The starting design was an 85-residue helical minibinder against the bacterial thiamine biosynthesis protein ThiS.

Target sequence: MIYLDDREIPWQEGLTVAAMLAGLADGHLYAVVKLDGRLVSRPHFSTTPIPDGARVRLIPMIAGG

Starting binder sequence: SNMSPRERREAIISGALTDYFIYAIDRIQGARNRAELRRIFRGIMRAMRGFFRRYRKSPALRRVLRKMHGLIVEAFEETWPDLPD

Backbone model:
């Protein structure tokens, strides 16, 4: 399992930040996430593995509102 | 779409600011030593001050800039201990 904000989601071998975000309806809107306290930006999503038991925090960048 | 001209302009600017933010994080996290990181961070903070001044009259863009600023500082603080002098 990994922890996405307050949710638990299944982990699998080879899971990347990009693959995790692809499973979210709004995943395409994120330019950056935190993975175990470290910022990962969009150009590195597809090459950044998520370890089993990792904690991921979604960080919205909002222009309007 | 029903976006006003102002809202359309702010969306375009927000996209460009996000591109700069991605660049800034990558530069910070790619620094090879603390001297290089210090130079990079000073340049980014200078640019950020310019953005705050230029877009001071837009509440929406100020909110984006405040978020960018906090995350950039956080990236610096997380990177600094890992680097040699």
């Amino acid at each position: 399992m990994i922890y996405l904000d307050d949710r638990e989601i299944p982990w699998q071998e080879g899971l990347t930040v990009a693959a995790m975000l692809a499973g979210l309806a709004d995943g395409h809107l994120y330019a950056v996430v935190k993975l175990d306290g470290r910022l990962v930006s969009r150009p590195h999503f597809s090459t950044t593995p998520i370890p089993d038991g990792a904690r991921v925090r979604l960080i919205p960048m909002i222009a309007g509102g | 779409s029903n976006m006003s001209p102002r809202e359309r302009r702010e969306a375009i600017i927000s996209g460009a600011l996000t591109d700069y933010f991605i660049y800034a994080i990558d530069r910070i996290q790619g620094a090879r030593n603390r001297a290089e990181l210090r130079r990079i961070f000073r340049g980014i903070m200078r640019a950020m001050r310019g953005f705050f001044r230029r877009y001071r009259k837009s509440p929406a863009l100020r909110r984006v800039l405040r978020k960018m600023h906090g995350l950039i500082v956080e990236a610096f603080e997380e990177t600094w201990p890992d680097l040699p002098d």

All structures and outcomes reported here were computed from a structural model and, although plausible, have not been verified by experiment.

The binder met the target through helices 1 and 3. On helix 1, F21 lay against target V32 and M61, and I22 against target A31 and P43, while D26 hydrogen-bonded to target H44 and Q29 to the backbone of target L39. On helix 3, R63, V64 and M68 rested on target G65, A63 and M61, respectively. Binder L71 covered target L39 and I59, and E74 formed a salt bridge with target K34. Each mutant was made from, and compared with, the best design so far, termed the baseline.

## Mutant 1: F21Y

F21Y added a hydroxyl to the helix 1 ring that lay against target V32 and M61. The mutation appeared to impair predicted binding severely. No reliable pose was obtained, but the likely cost was placing a polar group against a nonpolar patch.

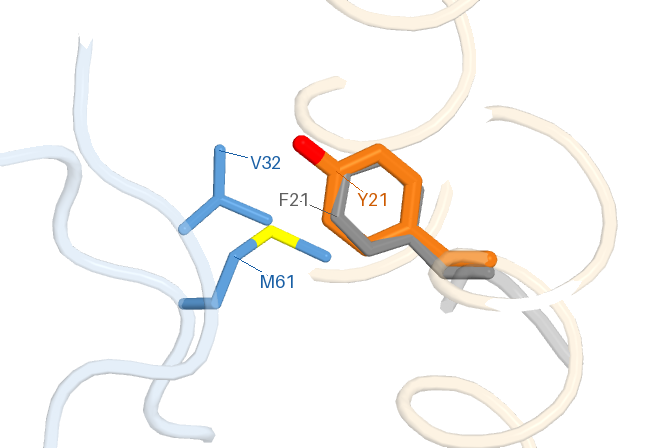
F21Y is shown with target V32 and M61, with the old side chain in gray, the new one in orange and target residues in blue. The close-ups each come from a single predicted structure, whose polar contacts are dashed; only those that persist from model to model count as bonds in the text.

## Mutant 2: L61E, L71D, A75M

These mutations lay on helix 3, where L71 covered target L39 and I59, L61 grazed target A63, and A75 grazed target L39. Predicted affinity went down. In a shifted pose, E61 had no stable contact and D71 only brushed target L39, although M75 settled against it. Replacing the hydrophobic L71 with a carboxylate was a plausible cause, but the three effects were not separated.

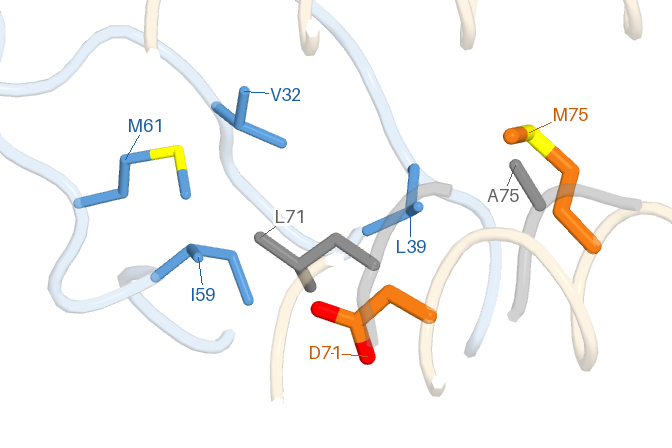
L71D and A75M are shown with target V32, L39, I59 and M61.

## Mutant 3: I25N

I25N placed an amide on helix 1, where isoleucine had lightly touched target L39 and S41. The variant roughly kept its predicted affinity. The pose shifted, with N25 resting on target L39 and hydrogen-bonding to the backbone of target G37, while binder F21 left target V32 and M61. The gains and losses may have cancelled.

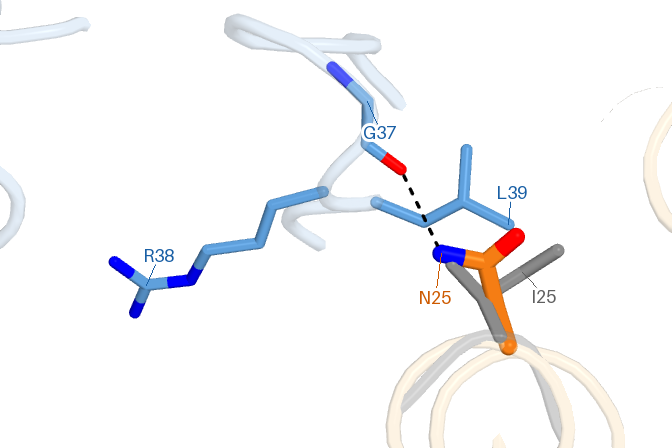
I25N is shown with target G37, R38 and L39, with the old binder superimposed on the new pose.

## Mutant 4: L61P

L61P replaced a helix 3 leucine that only grazed target A63. It appeared to have little effect on modelled binding. P61 made no lasting contact, and as the pose shifted, binder T18 engaged target I62 and A63 while L71 lost target I59. Proline often disrupts helices, but the new contacts may have offset any cost.

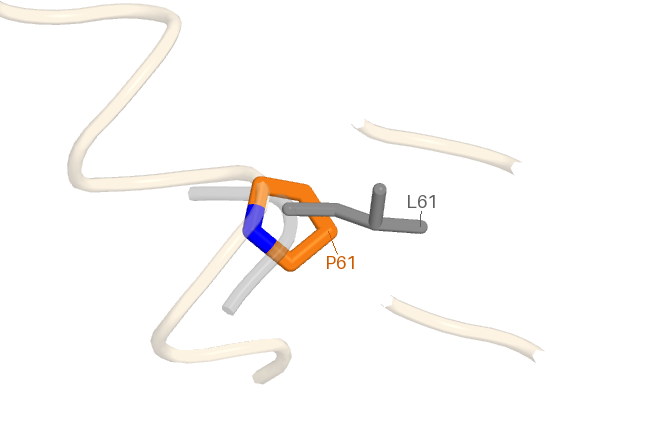
L61P is shown, with no target residue near enough to draw.

## Mutant 5: D26N, E74Q, E78W

Three acidic binder residues were replaced: D26 had bonded to target H44, E74 had paired with target K34, and E78 had skimmed target K34, G37, R38 and L39. Computed affinity fell sharply. The binder could not be placed with confidence, so no contacts explained the result. Loss of the salt bridge and the bulk of tryptophan were both possible contributors.

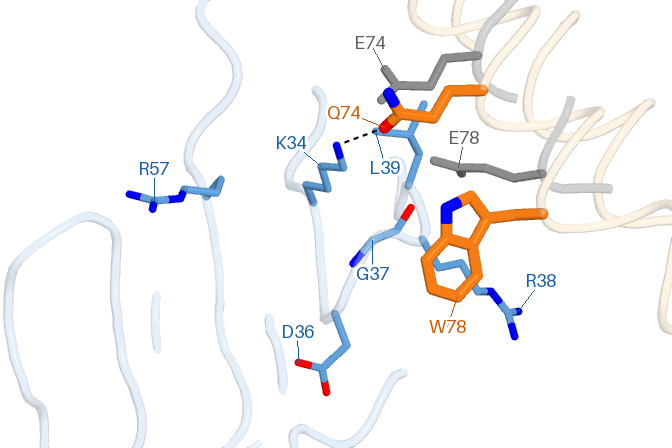
E78W and E74Q are shown with target K34, D36, G37, R38, L39 and R57.

## Mutant 6: A75Y

A75Y enlarged a small helix 3 residue in slight contact with target L39. The variant lost much of its predicted affinity. The model gave no dependable pose, possibly because a rigid aromatic ring did not fit between the helix and the target strand.

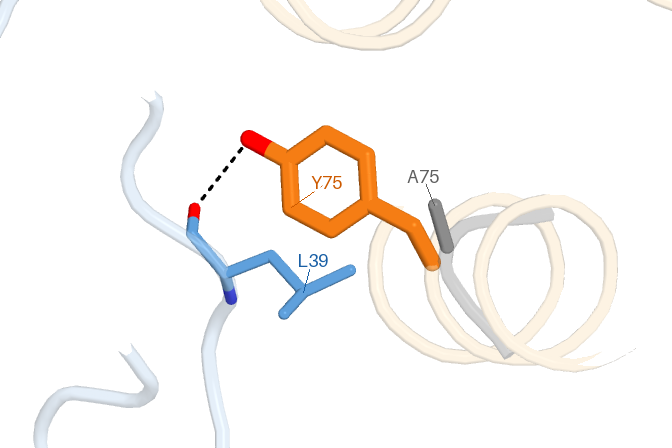
A75Y is shown with target L39.

## Mutant 7: E78Q

E78Q neutralized the helix 3 glutamate that skimmed target K34, G37, R38 and L39. It appeared to improve predicted binding and was carried into the baseline. Q78 formed a hydrogen bond to the backbone of target G37. Unlike a charged glutamate, glutamine can donate a hydrogen bond to a backbone carbonyl, which probably suited this loop.

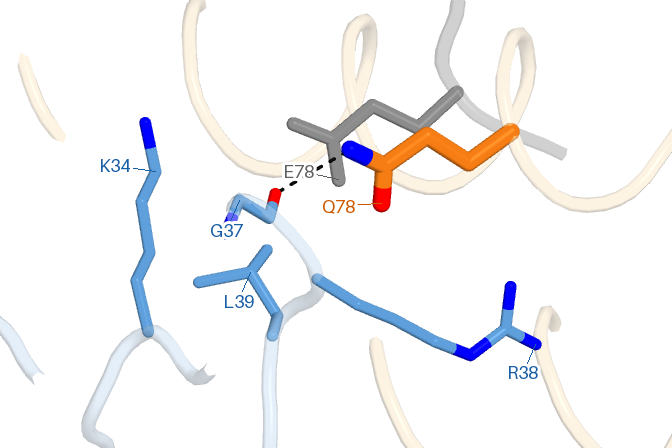
E78Q is shown with target K34, G37, R38 and L39.

## Mutant 8: A16P, V64H, W80F

In the new baseline, V64 on helix 3 lightly touched target I62, whereas A16 on helix 1 and W80 on helix 3 had no stable target contact. With all three mutated, predicted affinity stayed about level. H64 brushed target M61, and P16 and F80 remained unengaged, suggesting that little had changed at the interface.

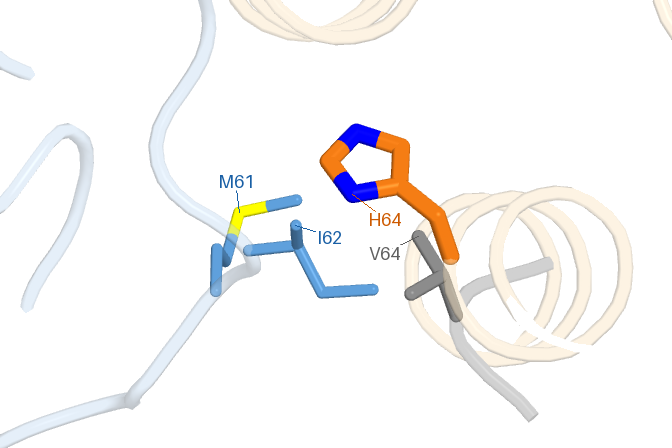
V64H is shown with target M61 and I62.

## Mutant 9: D26S

D26S shortened the helix 1 side chain that hydrogen-bonded to target H44. The variant retained about the same computed affinity. S26 found no consistent partner, so the bond seemed dispensable. This hinted that its loss alone would not account for mutant 5, although asparagine was never tested separately.

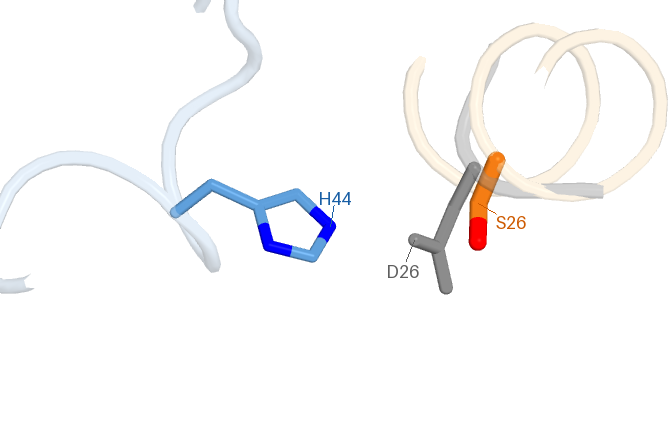
D26S is shown with target H44.

## Mutant 10: I22V

I22V removed a methyl group from the helix 1 residue lying against target A31 and P43. It appeared to strengthen modelled binding and joined E78Q in the baseline. V22 still rested on target P43. The smaller side chain may have fitted more comfortably, but the contacts did not explain the gain.

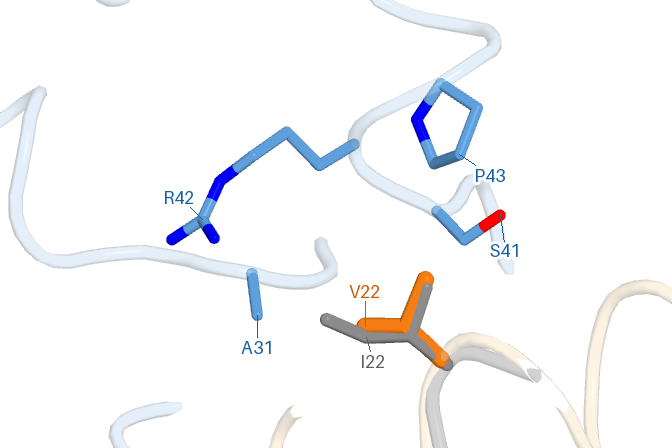
I22V is shown with target A31, S41, R42 and P43.

## Mutant 11: A35K

A35K added a positive charge on helix 2, at a position without stable target contact. Predicted affinity was essentially flat. Binder A60 gained a contact with target A63, but K35 itself stayed clear of the target, which probably explained the tolerance.

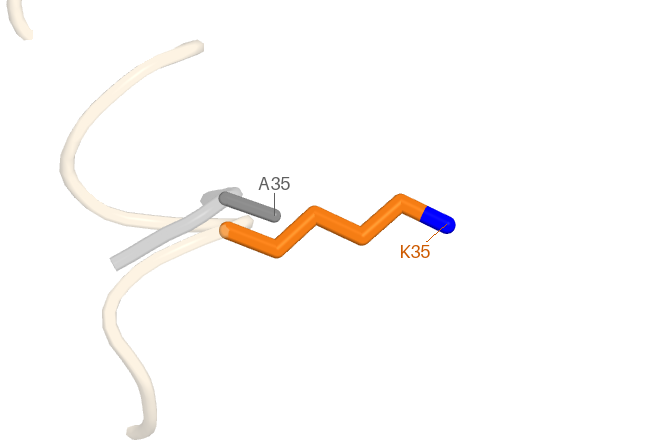
A35K is shown, with no target residue near enough to draw.

## Mutant 12: L71K

L71K put lysine in place of the helix 3 leucine covering target L39 and I59. The variant suffered a large loss of predicted affinity. K71 still reached both residues, but its positive charge lay close to that of target K34. Repulsion probably contributed. Since the mutant containing L71D had also fared worse, this hydrophobic site may disfavor either charge.

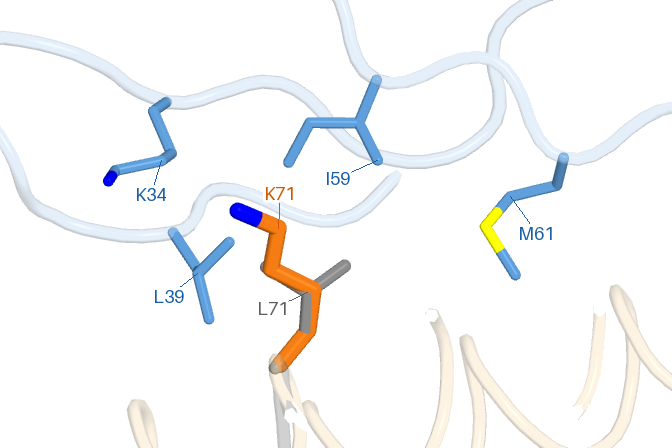
L71K is shown with target K34, L39, I59 and M61.

## Mutant 13: V64E

V64E introduced an acid on helix 3, where valine now rested on target A63. It appeared to leave predicted binding largely unchanged. E64 lay along target M61 and I62 and hydrogen-bonded to the latter's backbone, while binder S14 also met target I62. The cost of stripping water from the carboxylate may have balanced these additions.

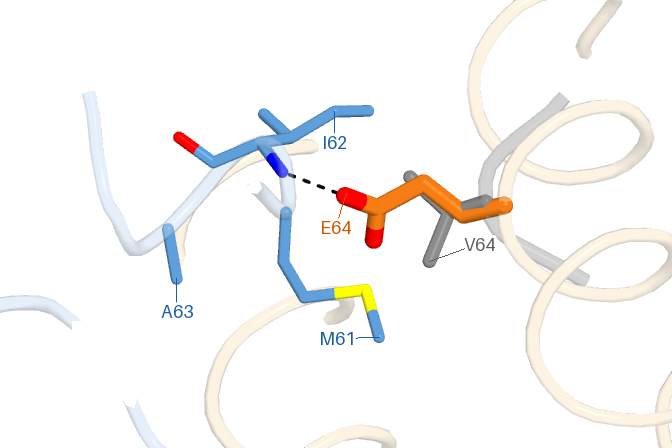
V64E is shown with target M61, I62 and A63.

## Mutant 14: F21K

F21K exchanged the helix 1 ring on target V32 and M61 for a flexible, charged chain. Computed affinity dropped steeply. K21 only grazed target V32, binder I25 lost target L39, and binder K67 lost target P60 and M61. New contacts from E74 and Q78 to target L39 apparently could not compensate for uncovering the hydrophobic patch.

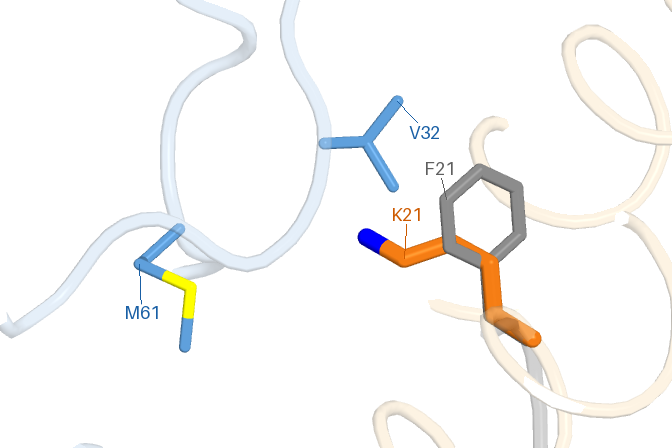
F21K is shown with target V32 and M61.

## Mutant 15: S14E, F21L, V64H

On helix 1, S14 had hydrogen-bonded to the backbone of target M61 and A63, and F21 had covered target V32 and M61. On helix 3, V64 had rested on target A63. The triple variant gained predicted affinity and became the baseline.

E14 had no stable contact, L21 retained both hydrophobic partners, and H64 lay against target M61. Binder G15 gained a backbone-to-backbone hydrogen bond with target G64, and T18 met target I62 and A63, although L71 lost target L39. Closer engagement of the target's C-terminal tail may have produced the gain, but no single mutation could be credited.

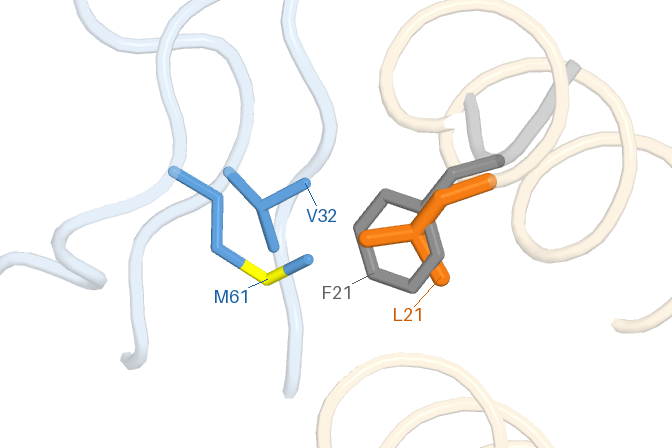
F21L is shown with target V32 and M61.

## Mutant 16: L21Y

L21Y placed a phenol ring where leucine contacted target V32 and M61. It appeared to weaken predicted binding greatly. Y21 touched the same residues, but binder G15 and D19 lost their hydrogen bonds to target G64. Consistent with mutant 1, tyrosine seemed too long or too polar for this site, and here it may have disturbed the fit of helix 1 against the tail.

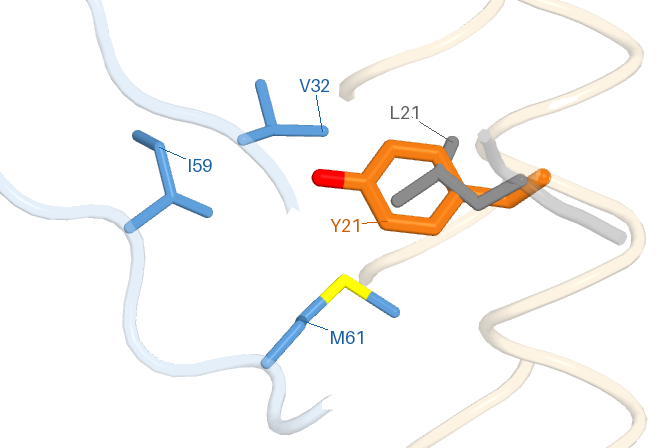
L21Y is shown with target V32, I59 and M61.

## Final design and target preferences

The best design was mutant 15, which carried S14E, F21L, I22V, V64H and E78Q. It was predicted to bind far better than the starting design, and its interface was modelled with confidence.

Final binder sequence: SNMSPRERREAIIEGALTDYLVYAIDRIQGARNRAELRRIFRGIMRAMRGFFRRYRKSPALRRHLRKMHGLIVEAFEQTWPDLPD

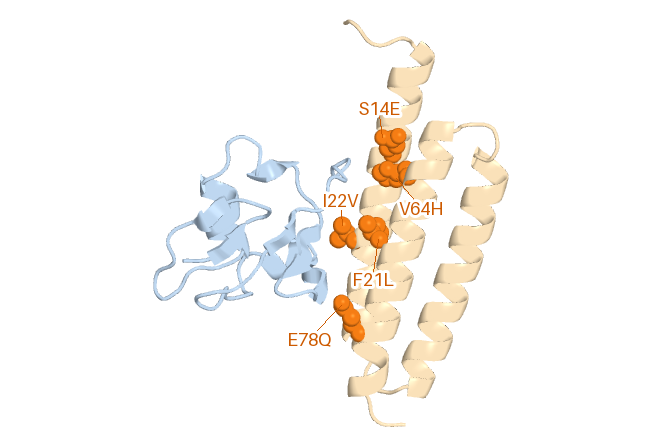
The final complex is shown with the target in pale blue, the binder in pale orange and side chains that differ from the start as orange spheres.

The predictions favored a hydrophobic center over target V32, L39, I59 and M61. Binder position 21 needed a nonpolar side chain, leucine or phenylalanine, and position 71 did best as leucine, with I25 and M68 adding neighboring contacts. Valine was preferred to isoleucine at position 22, beside target P43.

Around this center, the favored design made polar contacts. A neutral amide at position 78 bonded to the backbone of target G37 and L39, and Q29 also reached the latter. Binder G15 and D19 held the backbone of the target's tail, while E74 and D82 paired with target K34 and R38, although none of these four was tested alone. Binder positions 25, 26, 35, 61 and 64 each tolerated a single substitution, and extra contacts did not guarantee a gain. The predictions argued against tyrosine or lysine at position 21, tyrosine at position 75, and lysine, or probably any charge, at position 71.